# Antibody variants against a cupin type-2 domain-containing protein

The target is a cupin type-2 domain-containing protein: MSDVQTETLADLSGEPHATVFADGPRTVRLSLAAGESLPEHDHPGVDVLLVGLGGHLTVELDGEPHDLRDGDVLRVAGEHRIEPRAREDSTALVVLAPREGDDA

The starting Fv, numbered sequentially along each chain: VH: QVQLVQSGAEVKKPGASVKVSCKASGYTFTDYAINWVRQAPGQGLEWMGEIILWIGITYYDEKFQGRVTMTRDTSISTAYMELSRLRSDDTAVYYCARGIDLFPLTLDYWGQGTTVTVSS VL: DIQMTQSPSFLSASVGDRVTITCRASQSISSFLAWYQQKPEKAPKRLIYKTSSLDSGVPSRFSGSGSGTEFTLTISSLQPEDFATYYCQQAHRNKYTFGQGTKLEIK

Here is the predicted structure of the unmutated complex.
Amino acid sequence: MSDVQTETLADLSGEPHATVFADGPRTVRLSLAAGESLPEHDHPGVDVLLVGLGGHLTVELDGEPHDLRDGDVLRVAGEHRIEPRAREDSTALVVLAPREGDDA
Amino acid sequence: QVQLVQSGAEVKKPGASVKVSCKASGYTFTDYAINWVRQAPGQGLEWMGEIILWIGITYYDEKFQGRVTMTRDTSISTAYMELSRLRSDDTAVYYCARGIDLFPLTLDYWGQGTTVTVSS
Amino acid sequence: DIQMTQSPSFLSASVGDRVTITCRASQSISSFLAWYQQKPEKAPKRLIYKTSSLDSGVPSRFSGSGSGTEFTLTISSLQPEDFATYYCQQAHRNKYTFGQGTKLEIK
Repeated sequence: MSDVQTETLADLSGEPHATVFADGPRTVRLSLAAGESLPEHDHPGVDVLLVGLGGHLTVELDGEPHDLRDGDVLRVAGEHRIEPRAREDSTALVVLAPREGDDA
Repeated sequence: QVQLVQSGAEVKKPGASVKVSCKASGYTFTDYAINWVRQAPGQGLEWMGEIILWIGITYYDEKFQGRVTMTRDTSISTAYMELSRLRSDDTAVYYCARGIDLFPLTLDYWGQGTTVTVSS
Repeated sequence: DIQMTQSPSFLSASVGDRVTITCRASQSISSFLAWYQQKPEKAPKRLIYKTSSLDSGVPSRFSGSGSGTEFTLTISSLQPEDFATYYCQQAHRNKYTFGQGTKLEIK
């Protein structure tokens, strides 16, 4: 199939974010060193899926903590505010799925 | 080699609109966001808003509510800011600046600025 | 909304001096603070992000520290090219807030 794309996460460069797929859906590898965090923010109009790939993230959703470890999956409506904190060196896959398909 | 190149200076009358462009090069445009920041003569930096480039979602500061529109054309790696119903106190240099779209941290690269003068 | 207050608003110092500029947030912003340098008629240039991380090409005489609500930019040995206005900036809840600026003059 001519529409098949593959990426190897270990080959990507970029921290804290490395683009895996720019769209269809947008997919990003998140990497944070132990003790790092990112600012609280949201993604209106998008559902956010986080897949733990290693380490231990605490993902605060509207200030409420949720743990994400290797193999854990978290899905949230993007209107919620998201603040990830790394308890140890951590990697996650982040998938941003448009809810209404009104992309330009 | 990251560059943001803005359109040229504009002179406008009160009540008019202005549209400033910001062309990006040296990186993958849609991996990031574009922010607009203005600076009136002799004043500090004032954040106006942000556009998330892959999807086109915008966040505007409340003081510009109803007057600002931020758009982009991903086919030419260009962001736009349009400010309508101009007043004399909108006279400023308008900057575009690059931010990270997923987890915004700070603004790492800035355009050269576009001077907009609003006078009768 | 988070207010960012810088002090001093104006600072005059000699080449070789150690200078410190402070920035206070009205509520905790953890470590999500950047410092920018702006020379007359030029766009701002980011010096420091995440409180203490130096951008590439920024001289090591610049340093940042702080956490929570109080942050500092330090220039350990002031050089003639450091004449500029300095701004702090935070990015919390999809909003970017700048301090009012500190104008640094060098004798």

All structures and binding effects here are inferred by computation, not measured.

## Round 1: heavy W54K and light F32H

Heavy W54K with light F32H ranks far worse than the starting design, our initial reference. Heavy W54 in CDR-H2 lies against target R26, V46, L96 and P98, while light F32 in CDR-L1 covers target S37, L38 and P39. Lysine probably suits a greasy patch beside arginine poorly, but the variant has no reliable pose, and either mutation could contribute.

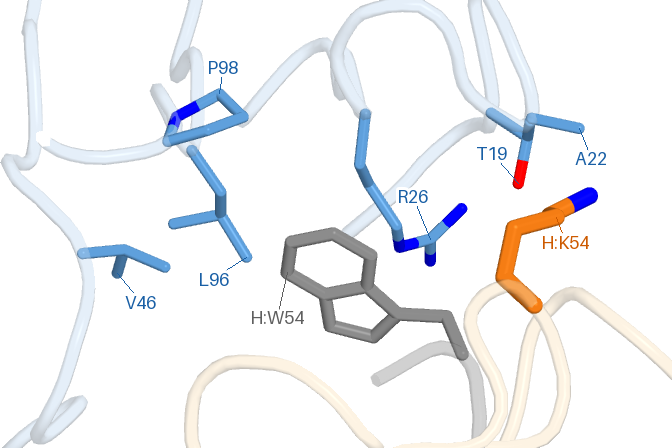
Heavy W54K near target R26, V46, L96 and P98, with the old side chain gray, the new one orange and target residues blue. Here and below, any dashes link polar atoms that lie close in one sampled model; the text goes by what most predictions agree on, which may be fewer bonds.

## Round 2: heavy D101L and L105R

Combining heavy D101L and L105R in CDR-H3 is predicted to be strongly deleterious. The aspartate forms a salt bridge with target R26, and the leucine rests on target L38 and P39. Removing a paired charge and adding one at a nonpolar contact could both hurt, although the variant cannot be placed with confidence.

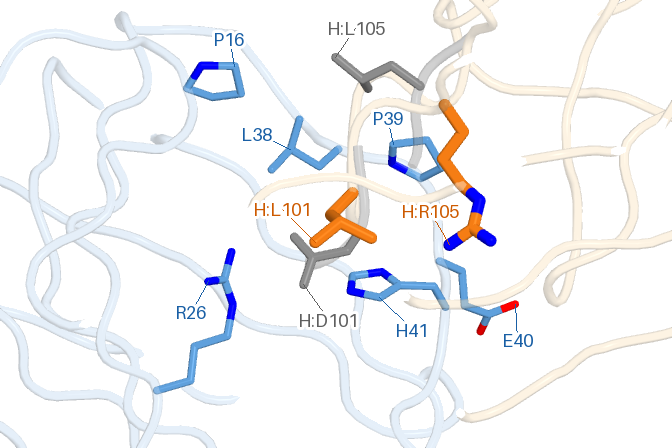
Heavy D101L and L105R, overlaid on the reference pose near target R26, L38 and P39.

## Round 3: light F32K and R93H

Light F32K with R93H is predicted to be neutral, so the reference stays. The lysine keeps the ring's packing partners, hydrogen-bonds to target S37 and pairs with target E83. In CDR-L3, histidine gives up arginine's salt bridge and backbone hydrogen bond to target E40, but replaces a like-charge encounter with target R81 by a hydrogen bond. Gains and losses may cancel.

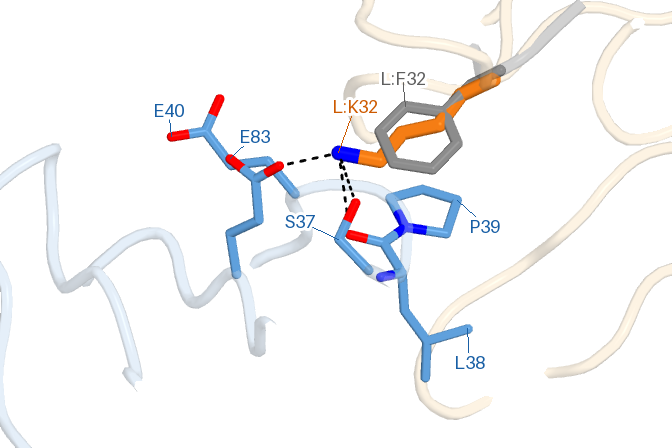
Light F32K beside target S37, L38, P39 and E83.

## Round 4: heavy Y59F and light N94V

Heavy Y59F with light N94V ranks level with the reference. Both original residues hydrogen-bond to the backbone of target D42. The phenylalanine instead leans on target H41, D42 and P44, and the valine makes no lasting contact. These bonds seem dispensable, perhaps because extra packing compensates.

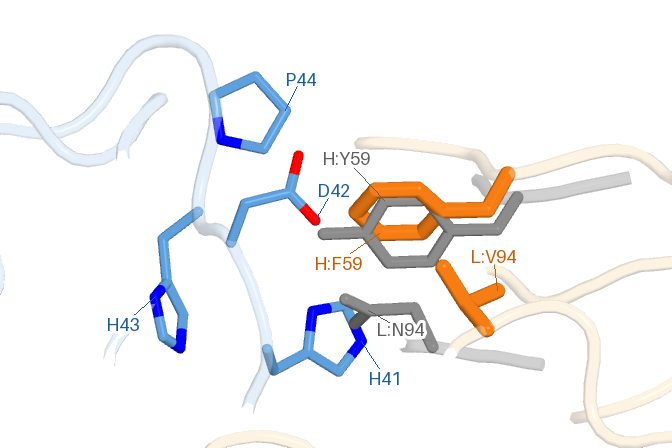
Heavy Y59F and light N94V around target H41 through P44.

## Round 5: light R93T

Light R93T alone is predicted to be neutral. Threonine only grazes target E40 and H41, losing the bonds to E40 but also the charge opposing target R81. Neighboring light H92 picks up a backbone hydrogen bond to target E40, which may cushion the change.

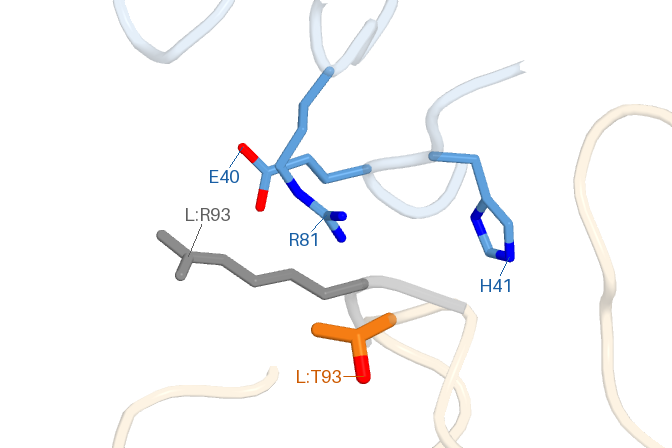
Light R93T with target E40, H41 and R81.

## Round 6: heavy L105I

Heavy L105I leaves the ranking about the same. Isoleucine keeps the contact with target P39 but lets go of L38, suggesting some latitude in the shape of this hydrophobic side chain.

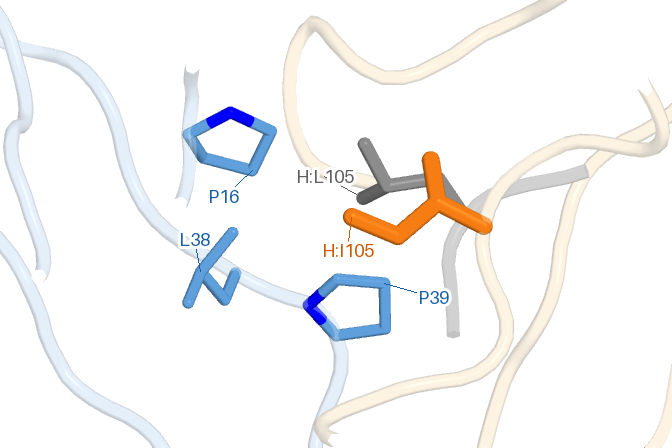
Heavy L105I near target P16, L38 and P39.

## Round 7: heavy W54E

Heavy W54E is predicted to be deleterious. No dependable pose emerges, but this single mutation isolates the position. Glutamate could in principle pair with target R26, yet it presumably cannot replace the broad indole surface against target V46, L96 and P98.

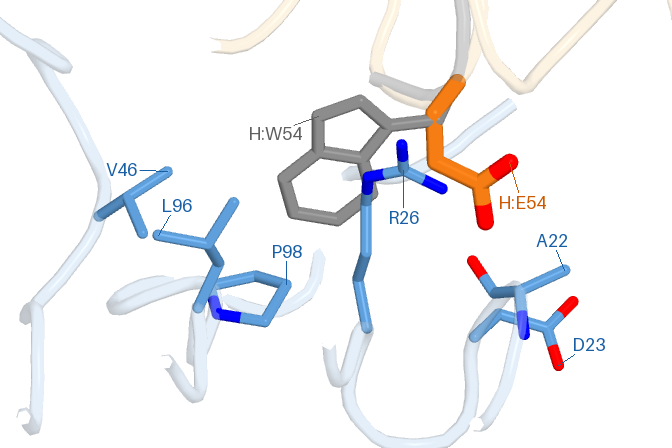
Heavy W54E, superposed on the reference pose beside target R26, V46, L96 and P98.

## Round 8: heavy W54L and light N94H

With heavy W54L and light N94H, the design ranks far worse. Leucine is hydrophobic but offers less surface than tryptophan, while histidine replaces an asparagine that contacts target H41 and the D42 backbone. With the pose uncertain, neither change can be singled out.

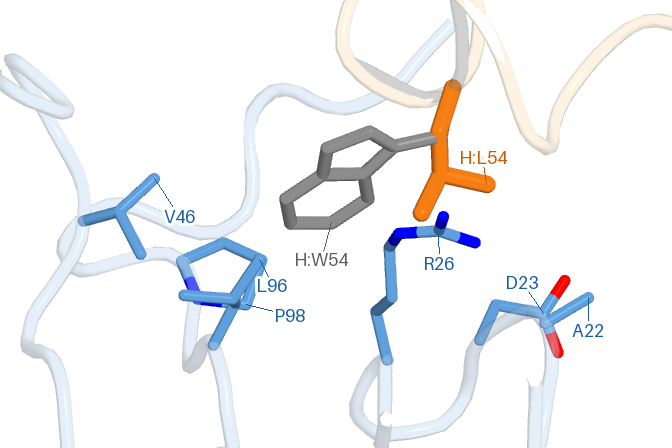
Heavy W54L, laid onto the reference pose near target R26, V46, L96 and P98.

## Round 9: heavy W54D and D101Y

The pairing of heavy W54D and D101Y is predicted to be strongly deleterious. Both original residues engage target R26, one by packing and one by charge. The new geometry is unresolved, but an aspartate at heavy 54 apparently cannot make up for both losses.

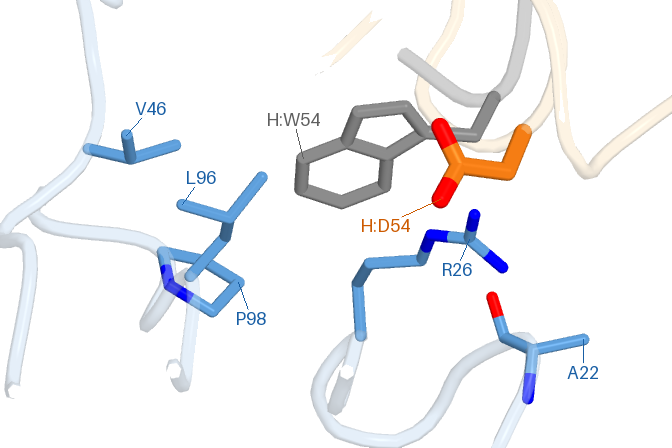
Heavy W54D with target R26, V46, L96 and P98.

## Round 10: heavy F103Y

Heavy F103Y is predicted to be beneficial, and this variant becomes the reference. The CDR-H3 phenylalanine sits among target H17, L30, L38, H41 and P84. Tyrosine trades target L30 and P84 for P16 and adds a hydrogen bond to H17. Gaining a polar bond while retaining aromatic packing plausibly outweighs the losses elsewhere, including heavy D31's contacts with target T19.

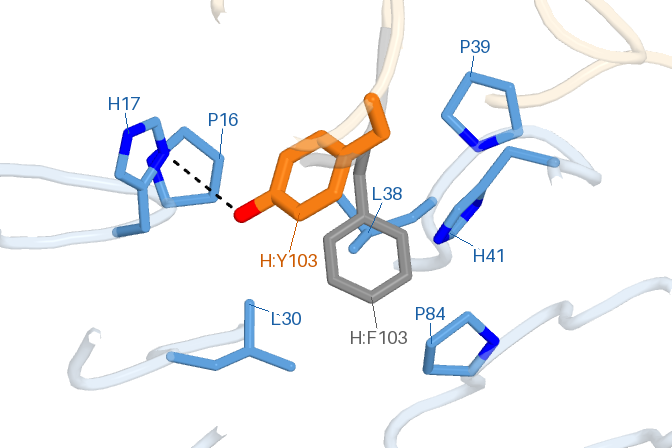
Heavy F103Y among target P16, H17, L30, L38, H41 and P84.

## Round 11: heavy W54F and light A91S

Heavy W54F with light A91S ranks far worse than the new reference. The tryptophan here meets target R26, L96 and P98, whereas light A91 merely brushes target P39. That makes the smaller ring the likelier cause, though there is no trustworthy pose and the serine may contribute.

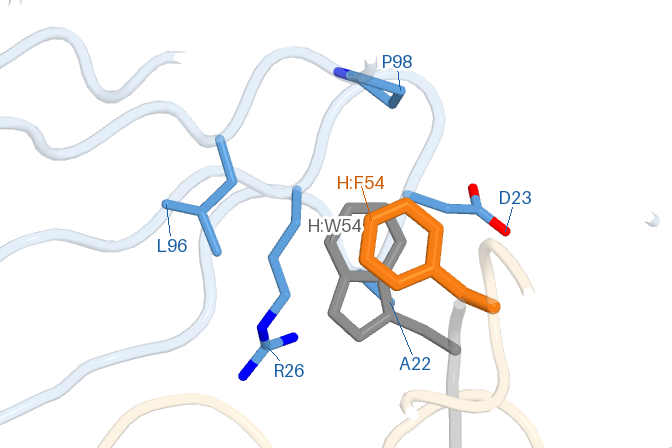
Heavy W54F beside target R26, L96 and P98.

## Round 12: heavy L102V and light S30Q

Heavy L102V with light S30Q ranks better, and both mutations join heavy F103Y in the reference. Valine keeps target H17 but leaves V28 and L96, and its backbone hydrogen bond moves from target H43 to H41. In CDR-L1, serine only skims the target, while the longer glutamine hydrogen-bonds to target S37 and E83. Heavy P104 also regains contact with target H41. The benefit could reflect glutamine's reach, a resettled CDR-H3, or both.

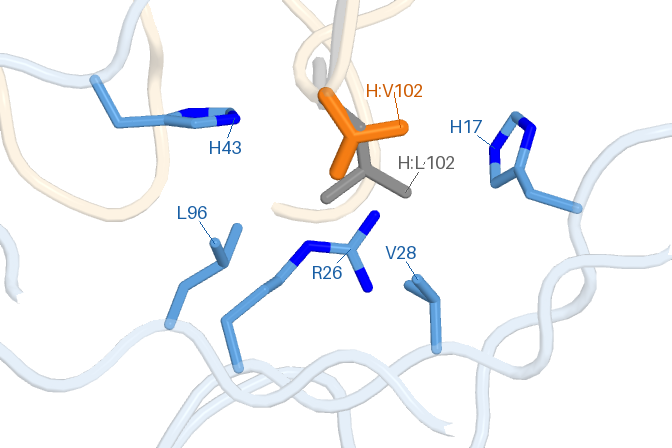
Heavy L102V near target H17, V28, H43 and L96.

## Round 13: heavy I57Y and I100P

Together, heavy I57Y and I100P are predicted to be deleterious. Tyrosine preserves the contact with target P44, but proline loses isoleucine's hold on target H17. Heavy V102 and P104 also lose contacts with target H41, hinting that proline distorts CDR-H3, although its effect is not isolated.

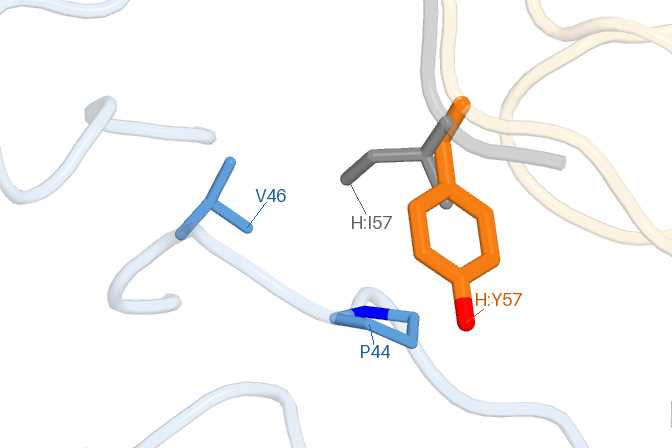
Heavy I57Y beside target P44 and V46.

## Round 14: heavy I100P and light Q30S

Heavy I100P with the reversion light Q30S ranks worse. Proline scarcely reaches target H17, and serine exchanges the hydrogen bonds to target S37 and E83 for contact with P39. Heavy V102 again loses its backbone bond to target H41. Either mutation could account for the drop.

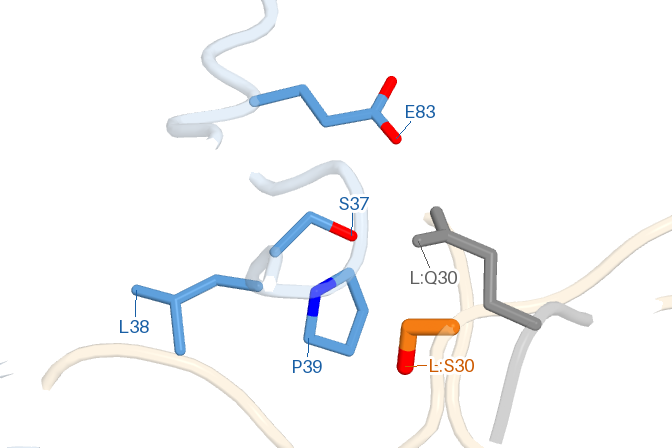
Light Q30S with target S37, P39 and E83.

## Round 15: heavy Y103H

Heavy Y103H is predicted to be strongly deleterious. Histidine hydrogen-bonds to target H41 and the P39 backbone, but forfeits tyrosine's bond to target H17 and contact with P16. Heavy V102 and P104 lose their interactions with target H41 too. The smaller ring may seat the loop less well despite its new bonds.

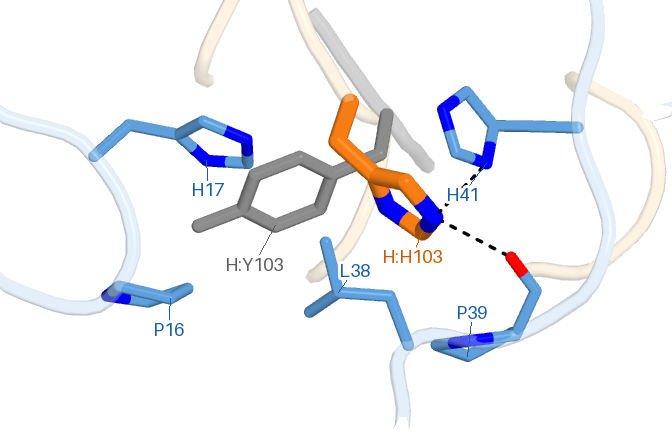
Heavy Y103H among target P16, H17, L38, P39 and H41.

## Round 16: light F32Y

Light F32Y ranks worse than the reference. The ring stays on target L38 and P39 but leaves S37, and heavy V102 loses its bond to target H41. New hydrogen bonds appear elsewhere, so the contacts do not clearly explain the result.

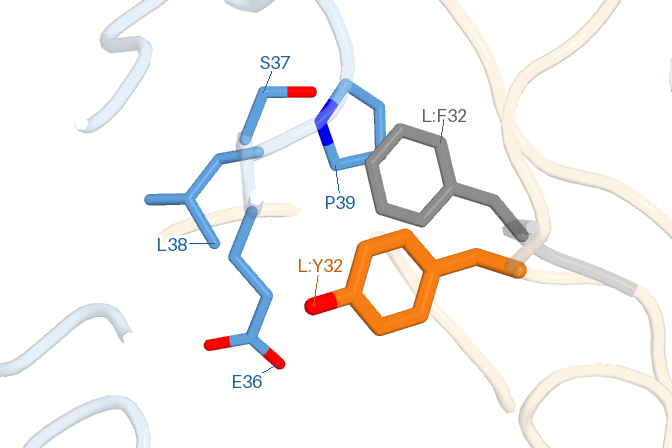
Light F32Y alongside target E36 through P39.

## Round 17: heavy T30S and Y103R

Heavy T30S with Y103R is predicted to be strongly deleterious. The CDR-H1 threonine makes only glancing contact with target A22 and R26, while the tyrosine nestles among target P16, H17, L38 and H41. Replacing that ring with a flexible cation is the likelier problem, but the mutations are not separated and no credible pose results.

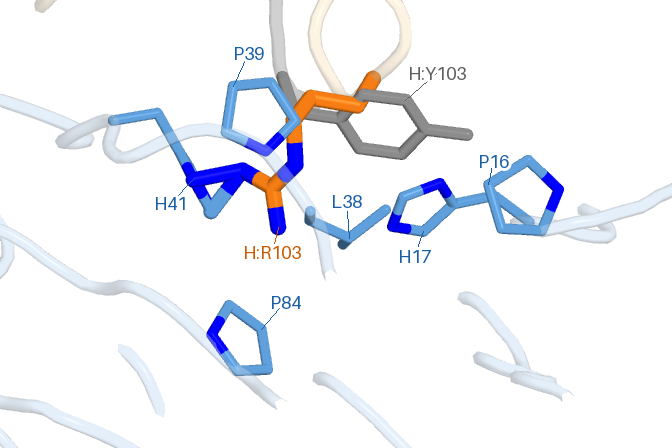
Heavy Y103R near target P16, H17, L38 and H41.

## The best-ranked design

The round 12 variant, carrying heavy L102V, heavy F103Y and light S30Q, ranks best overall and far better than the start. Its interface is predicted with moderate confidence.

Its sequence: VH: QVQLVQSGAEVKKPGASVKVSCKASGYTFTDYAINWVRQAPGQGLEWMGEIILWIGITYYDEKFQGRVTMTRDTSISTAYMELSRLRSDDTAVYYCARGIDVYPLTLDYWGQGTTVTVSS VL: DIQMTQSPSFLSASVGDRVTITCRASQSIQSFLAWYQQKPEKAPKRLIYKTSSLDSGVPSRFSGSGSGTEFTLTISSLQPEDFATYYCQQAHRNKYTFGQGTKLEIK

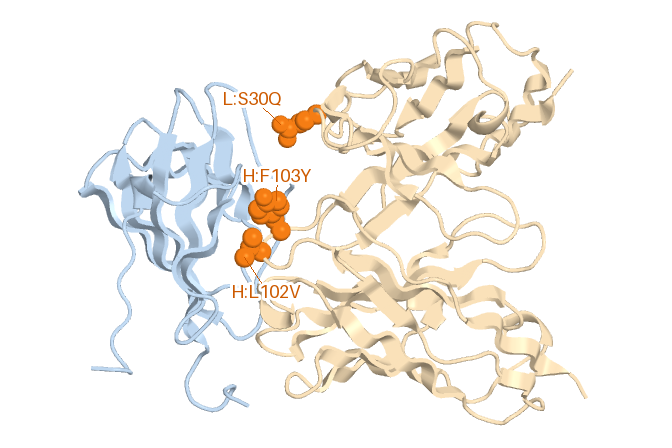
The final complex, with the target pale blue, the binder pale orange and side chains that differ from the start as orange spheres.

## What this target wants

The predictions favor an interface built on two aromatic residues: tryptophan at heavy 54 against target R26, V46, L96 and P98, and tyrosine at heavy 103, packed and hydrogen-bonded against target H17. They also favor valine at heavy 102 together with glutamine at light 30, which reaches target S37 and E83. Aspartate at heavy 101 facing target R26 and isoleucine at heavy 100 look worth keeping, though that evidence comes from paired mutations.

Light 93 tolerates threonine, heavy 105 tolerates isoleucine, and heavy 59 and light 94 can jointly give up their hydrogen bonds. At light 32, phenylalanine ranks above tyrosine, while lysine is tolerated alongside light R93H. The predictions argue against smaller or charged residues at heavy 54, histidine at heavy 103 and, less directly, arginine at heavy 103 or 105 and proline at heavy 100.